# Designing a minibinder for the stress protein UspA

A protein surface that mixes greasy side chains with exposed backbone and charged groups poses a chemical dilemma. A binder gains by covering the grease, but every polar group it buries needs a partner to replace water. The universal stress protein UspA from Anaerolineae offers such a surface.

Target sequence: MIHHVLVPLDGSQLAEKALPIARQVVRSGGEITLLTVVHSPAPLINIDPDEPIHVGDDAEYVQARVENAREYLEHTGKNLQLNGYDVHLEIAGGDPADAIIKASEEMHVGLIVMSTHGRSGLSRVLFGSITLKVLEASSIPVLVVPNREREEVKQPATAPDLGPDLAT

Starting binder, 66 residues: MKEKLQKAIALAMSYWDNGEIVEDIYPDENSRIFTYEKDGYVYLQLDFKMDDGEILYLIPKRPKPQ

Predicted structure:
């Protein structure tokens, strides 16, 4: 039985397709970690939600991204908390795949649940580059939720600016 | 559907944890489990068909034994 899942999110409707699946897989009242990886135009430093950003001239830009991510995760996590899950909110910088793997190990998750571009019903499934990197490098099992390319992408009412999509 | 998905994951992880090689099997109407090798790794893959026709993929891997 899966007690703790990690769900990478980037504010897109595509990434959010992993949330209903994560709820089905994790035990009732289990732990769900929501992770957002923020983009920085300068070399990233360790991003800790309890620490100020230490990026020189880009501090205002990165801080805005982190605040947008925090607000997004708090809103998204609220619905899960109301349904009885123990929700952890994580913000990281750097390479998305590396951040996903590091967070999954540090939080001791049993499963990574992530959505990606992909085609089903063919002999070969094509995944986005971040998903492939996670599959190649992770020792933690990955449950992949593919999104068909022909499915209309309906933007959420407010899509936060979190940087590059996880599916790319 | 939650119980079916959880059971399918538990079954696939049991095969994986035991290091079993599984030729293309269908343990229930929603599940396909198979092993394959790629780039020095052994993969055990679960394809799980949701009620709406979406297929989920669970793909644990380990280095190929030497």

All structures and binding verdicts here come from computation, not measurement.

The binder meets the target mainly with its first helix and third strand. Every swap is in the binder, and each variant is compared with the parent sequence, the best design so far.

## The third strand and outlying positions

Problem 1. Binder Tyr57 lies against target Val125, Phe127 and Pro146 and makes a backbone hydrogen bond with Val144. What does Tyr57 to Ser do?

Solution. Predicted affinity is about the same, so the parent stays. The pose shifts and the ring contacts vanish, but the backbone bond survives and may matter more than the ring.

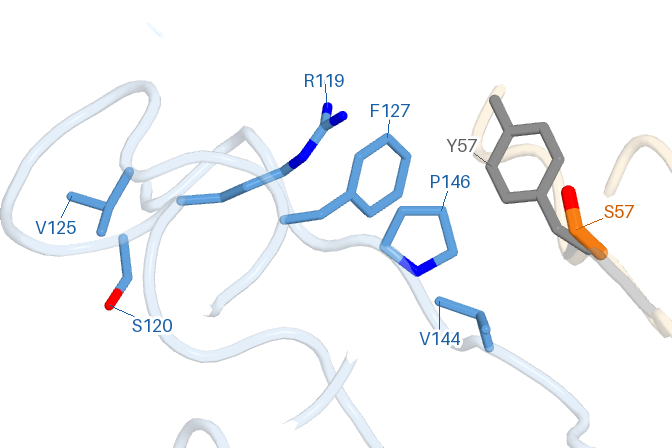
Tyr57 to Ser near target Val125, Phe127, Val144 and Pro146, with the old side chain gray, the new one orange and target residues blue. Throughout, dashed lines are the polar contacts of just the one model drawn; a bond that most other predictions lack is treated as absent in the text.

Problem 2. Binder Lys61 rests on target Glu136 and hydrogen-bonds to its backbone. How does Lys61 to Arg compare?

Solution. The modelled interaction gets stronger, and this becomes the parent. Arginine keeps both contacts, and its broad guanidinium may hold the backbone better. Binder Gln6 and Leu58 gain contacts, while Ile59 loses some.

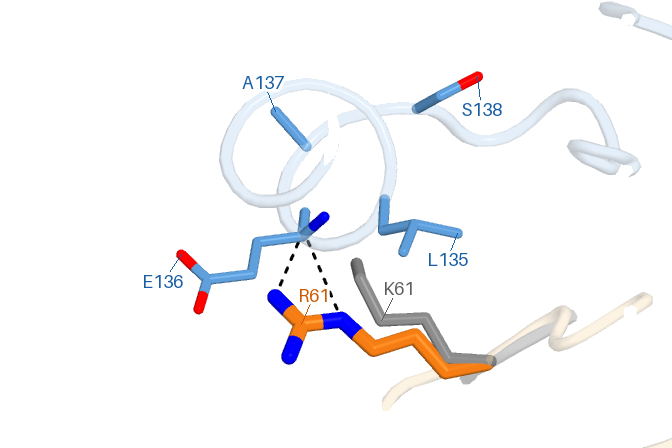
Lys61 to Arg beside target Leu135, Glu136 and Ala137.

Problem 3. Binder Lys7, in the helix, has no lasting target contact. Does Lys7 to Glu matter?

Solution. It ranks about level and is not kept. Glutamate also finds no partner, which probably explains the indifference to charge.

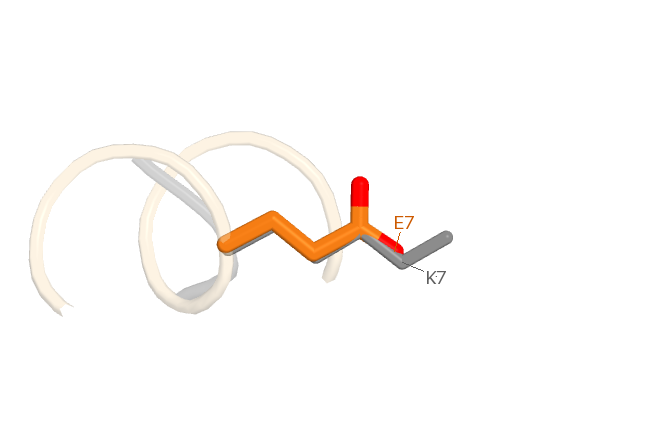
Lys7 to Glu, with no target residue near enough to draw.

Problem 4. Binder Lys38, in the first strand, also stands clear of the target. What about Lys38 to Glu?

Solution. The prediction hardly moves, and the parent stays. Glu38 makes no persistent contact either.

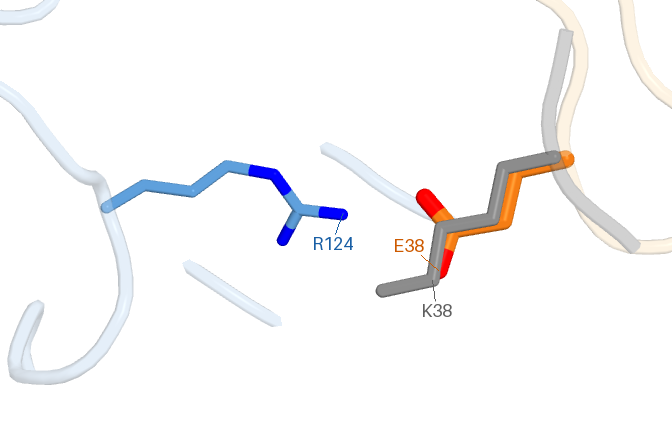
Lys38 to Glu, with target Arg124.

Problem 5. Binder Tyr26 sits in a loop without target contacts, and Glu54 only grazes target Pro146 and Arg148. What follows from Tyr26 to Arg with Glu54 to Leu?

Solution. Predicted affinity is much higher, and both swaps carry forward. Leu54 settles on target Pro146, while Arg26 has no steady partner. A nonpolar side chain plausibly suits the proline ring better than a carboxylate, but neither swap is tested alone.

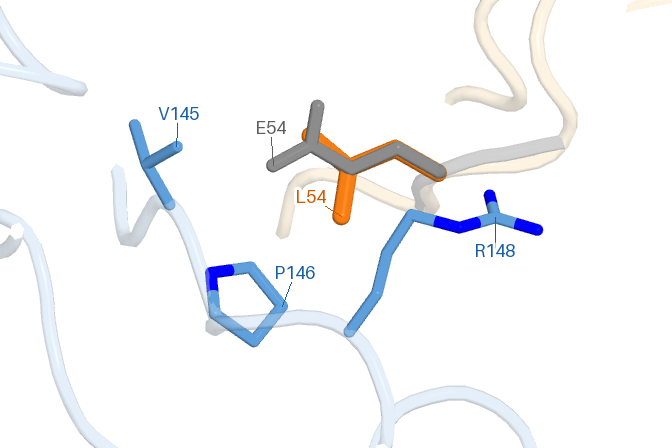
Glu54 to Leu beside target Val145, Pro146 and Arg148.

Problem 6. Binder Lys38 previously had no partner. How does Lys38 to Glu fare in this parent?

Solution. Again the ranking is essentially unchanged, and the swap is dropped. Glu38 now forms a salt bridge with target Arg124, but pairing charges may barely repay the water they give up.

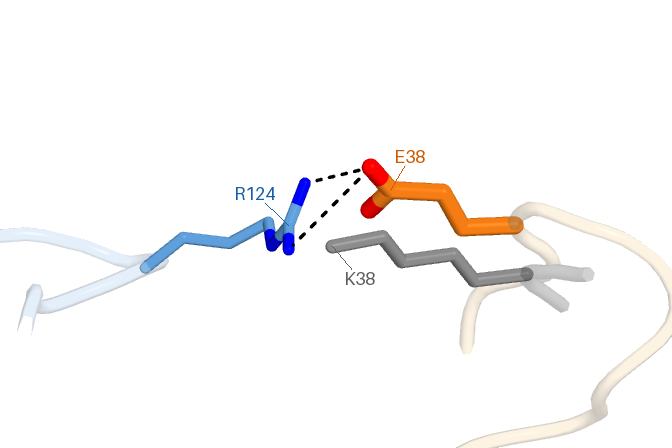
Lys38 to Glu in the new parent, with target Arg124.

Problem 7. Binder Leu58 sits against target Leu143. What happens with Leu58 to Arg?

Solution. The variant scores far below the parent and is discarded. The pose shifts, and Arg58 hydrogen-bonds to the backbone of target Leu135, while binder Met13, Leu54 and Leu56 lose contacts. The greasy patch probably cannot accommodate a charge.

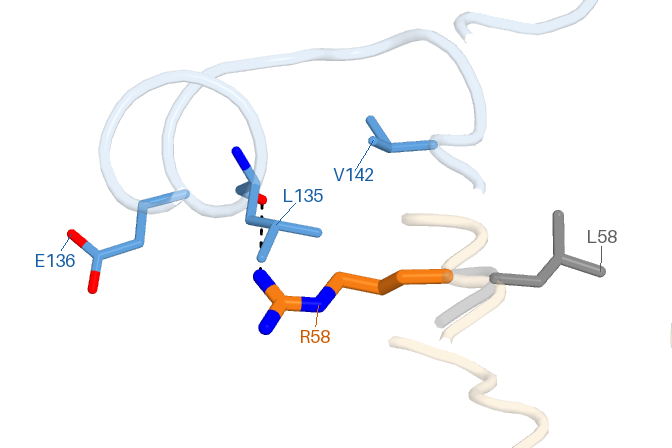
Leu58 to Arg near target Leu135, Glu136 and Val142, with the old binder laid onto the new pose.

Problem 8. Binder Arg61 holds target Glu136 through packing and a backbone hydrogen bond. What does the reversal, Arg61 to Lys, do?

Solution. The modelled interaction gets much weaker, so arginine stays. Lysine only brushes Glu136, the pose moves, and binder Met13, Leu54 and Ile59 lose packing. Both comparisons suggest that arginine anchors this end of the strand better.

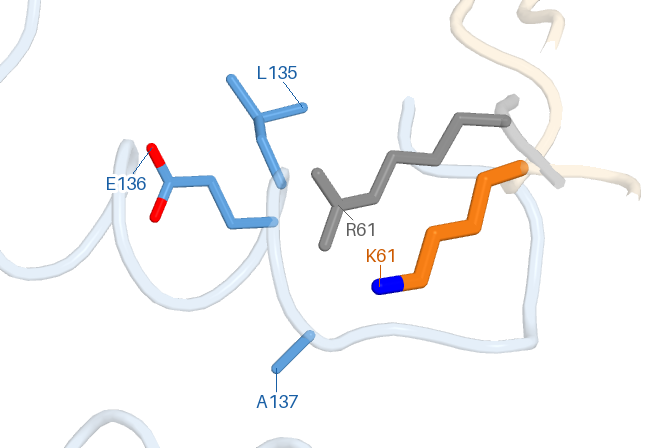
Arg61 to Lys beside target Leu135, Glu136 and Ala137.

## The helix and the neighbouring strand

Problem 9. Binder Met13 leans on target Pro141. How does Met13 to Leu rank?

Solution. It ranks higher and becomes the parent. Leucine covers the same proline, and binder Gln6 gains a hydrogen bond to the backbone of target Val26. A less flexible side chain that favors helices may steady this face.

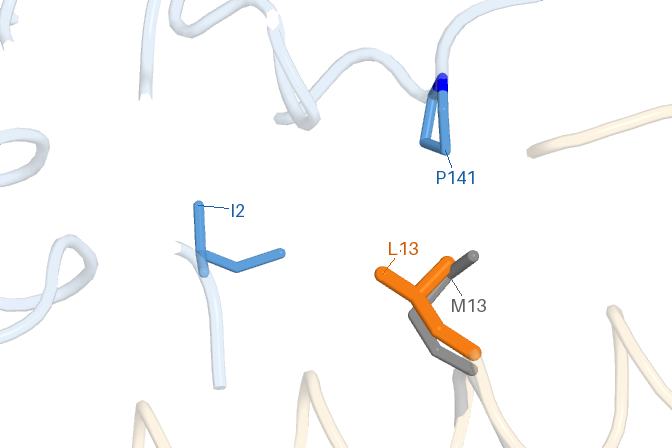
Met13 to Leu near target Ile2 and Pro141.

Problem 10. Binder Gln6 touches target Val25 and hydrogen-bonds to the backbones of Gln24 and Val26. What is the effect of Gln6 to Val?

Solution. Predicted affinity is lower, so the parent stays. Valine only skims target Gln24 and Val25, and is apparently too short to replace the lost bonds with packing.

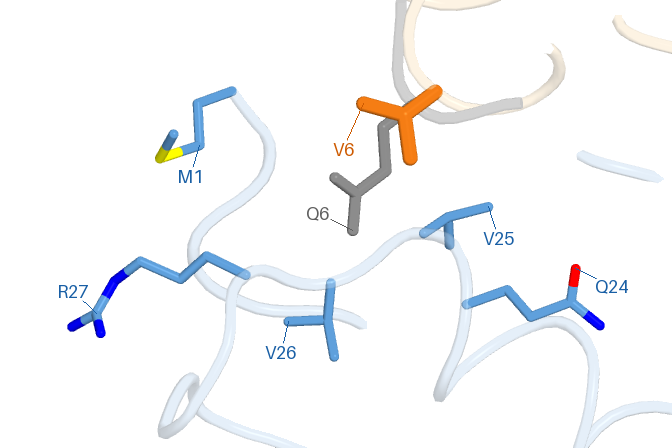
Gln6 to Val beside target Gln24, Val25 and Val26.

Problem 11. Binder Pro60, in the third strand, makes no regular target contact. What does Pro60 to Gly bring?

Solution. The design is more likely to bind, by the model, and becomes the parent. Gly60 lightly touches target Pro141, and binder Tyr57 gains target Leu126, though Gln6 and Leu58 lose contacts. These changes explain little, but removing proline's rigid ring may let the strand settle.

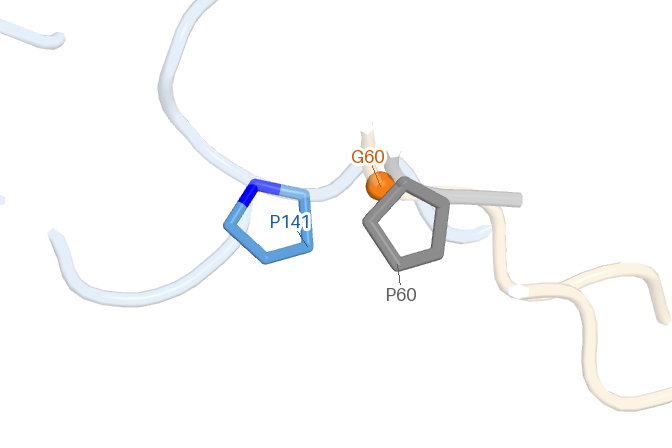
Pro60 to Gly near target Pro141.

Problem 12. Binder Leu58 still meets target Leu143. How does Leu58 to Met fare?

Solution. It scores about the same and is not adopted. Methionine reaches target Leu111 and Pro141 too, while binder Tyr57 loses target Leu126 and Phe127. Either nonpolar side chain seems to suit this spot.

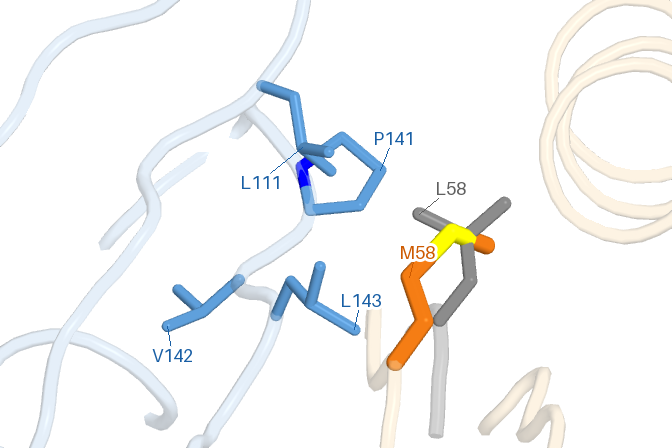
Leu58 to Met among target Leu111, Pro141 and Leu143.

Problem 13. Binder Ile9 nestles against target Val25. What comes of Ile9 to Tyr?

Solution. The modelled interaction gets weaker, and isoleucine stays. Tyrosine adds contacts with target Ile2 and Leu111, but the pose shifts. The ring may be too bulky, so touching more need not mean fitting better.

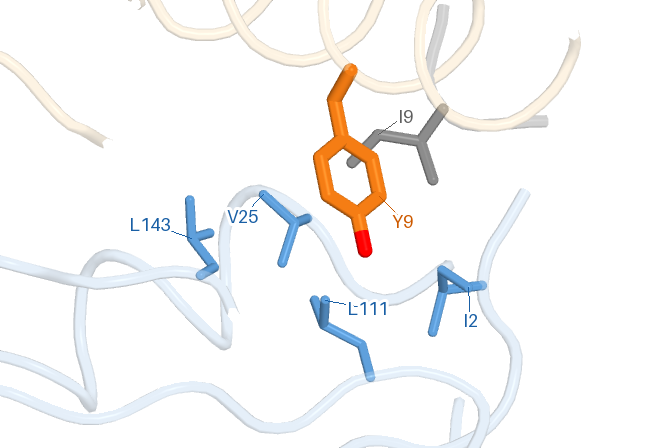
Ile9 to Tyr among target Ile2, Val25, Leu111 and Leu143.

## Around target Ile21 and Gln24

Problem 14. Binder Tyr43, in the second strand, has no steady partner, while Leu56 contacts target Ile21 and Val145. What do Tyr43 to Lys and Leu56 to Trp do together?

Solution. Predicted affinity is far lower, and neither is kept. Trp56 adds target Pro146, but the pose shifts and binder Tyr57 loses its packing. Tryptophan may crowd the strand, although the swap at 43 could also disturb the binder's fold.

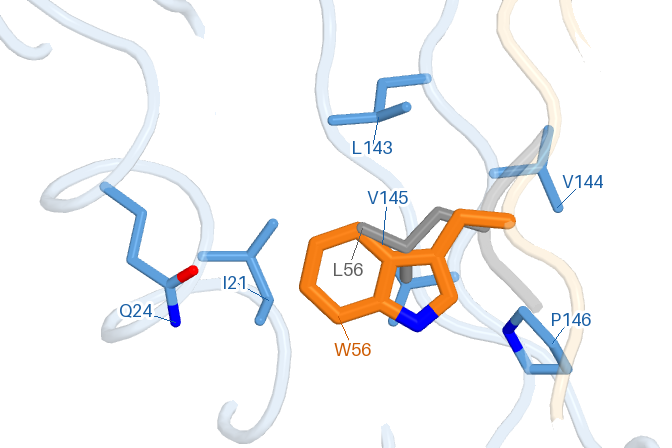
Leu56 to Trp near target Ile21, Val145 and Pro146.

Problem 15. Binder Gln6 now hydrogen-bonds to the backbone of target Gln24. How does Gln6 to Tyr compare?

Solution. It ranks about level, leaving the parent in place. Tyrosine lies on target Val25, and binder Leu5 and Ile9 gain contacts. Unlike valine, it seems large enough to trade hydrogen bonding for packing.

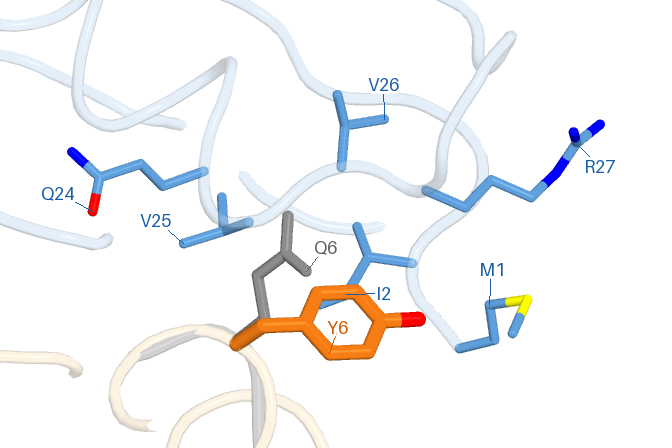
Gln6 to Tyr beside target Gln24 and Val25, with the old binder laid onto the new pose.

Problem 16. Binder Lys2 rests on target Gln24, and Leu5 on target Val25. What about Lys2 to Asn with Leu5 to Tyr?

Solution. Predicted affinity holds steady, and the parent stays. In a shifted pose, Asn2 keeps its partner and Tyr5 meets target Ile21 and Gln24, while binder Leu56 and Tyr57 lose contacts. Gains and losses may cancel.

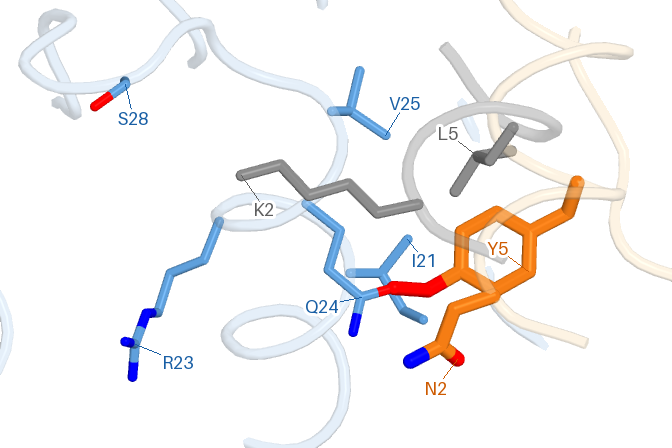
Lys2 to Asn and Leu5 to Tyr near target Ile21, Gln24 and Val25.

Problem 17. With binder Lys2 against target Gln24, what does Lys2 to Tyr do alone?

Solution. The ranking barely changes, and the swap is not kept. Tyrosine touches the same glutamine in a shifted pose, suggesting that this end of the helix is permissive.

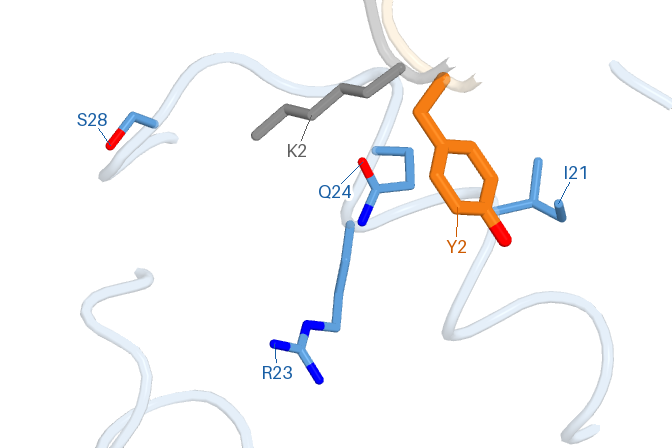
Lys2 to Tyr beside target Ile21, Arg23 and Gln24.

Problem 18. Binder Met50 grazes target Ile21 and Gln24, and Leu56 covers target Ile21 and Val145. How do Met50 to Asp and Leu56 to Ile fare?

Solution. The pair scores below the parent and is dropped. Asp50 has no lasting contact, Ile56 trades target Val145 for Leu143, and binder Leu54 leaves target Pro146 as the pose shifts. Either the new charge or the altered branching could be responsible.

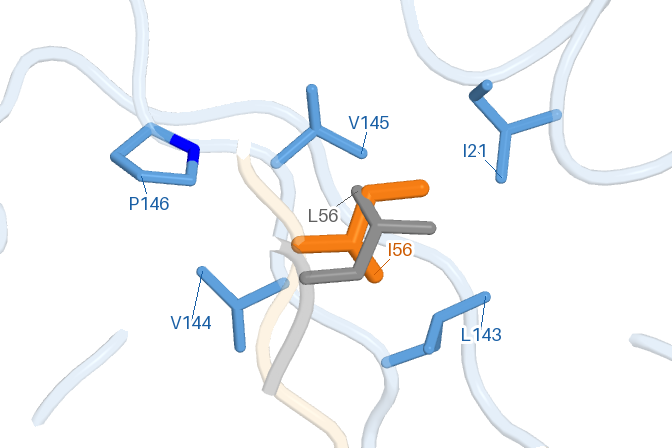
Leu56 to Ile among target Ile21, Leu143 and Val145.

Problem 19. Binder Gly53 just brushes target Arg148. What does Gly53 to Leu do?

Solution. The design is less likely to bind, by the model, so glycine stays. Leucine finds no partner, and binder Tyr57 loses target Leu126. The contacts explain little, but the strand may begin with a backbone shape that favors glycine.

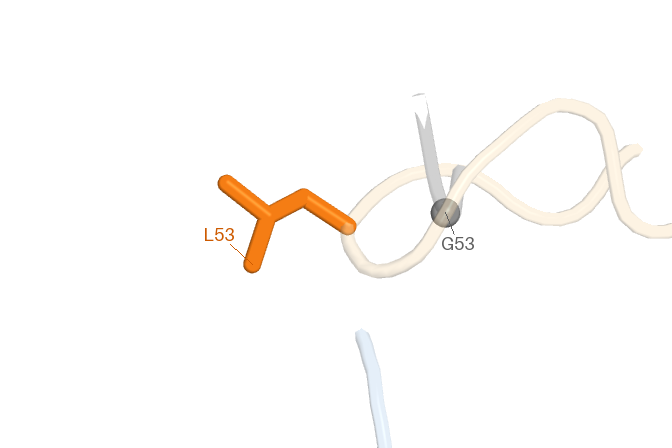
Gly53 to Leu, with the old binder laid onto the new pose and no target residue near enough to draw.

## The assembled interface

The best design is variant 11, carrying Met13 to Leu, Tyr26 to Arg, Glu54 to Leu, Pro60 to Gly and Lys61 to Arg. It ranks far higher than the start, with a confidently predicted interface.

Final sequence: MKEKLQKAIALALSYWDNGEIVEDIRPDENSRIFTYEKDGYVYLQLDFKMDDGLILYLIGRRPKPQ

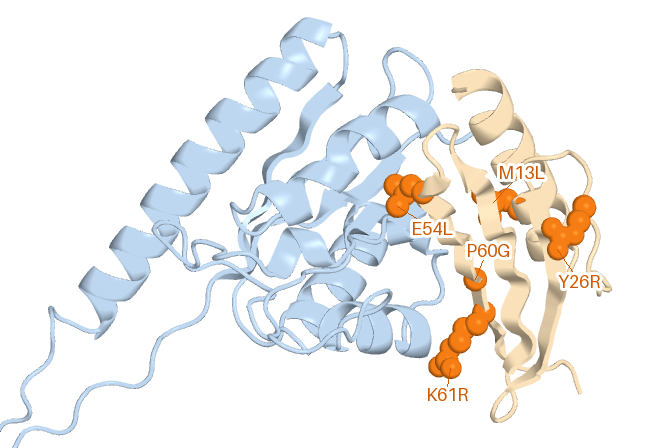
The final complex, with the target pale blue, the binder pale orange and side chains that differ from the start as orange spheres.

## What this target wants from a binder

The predictions favor a strand paired with the target's own, with binder Tyr57 and Ile59 making backbone hydrogen bonds to target Val144 and Val142. Medium nonpolar side chains line it: Leu54 on target Pro146, Leu56 on Ile21 and Val145, leucine or methionine at 58 on Leu143, and Ile59 on Phe127 and Leu135. At the strand's ends they favor glycine at 53 and 60, and arginine at 61 against target Glu136.

On the binder's helix, they favor Ile9 against target Val25 and Leu13 against Pro141, with glutamine or tyrosine at 6. Binder positions 2, 7 and 38 tolerate the swaps tried.

The predictions argue against a charge at binder position 58, lysine at 61, valine at 6 and a bulky ring at 9. Both variants that replace Leu56 also rank lower, though each carries a second swap.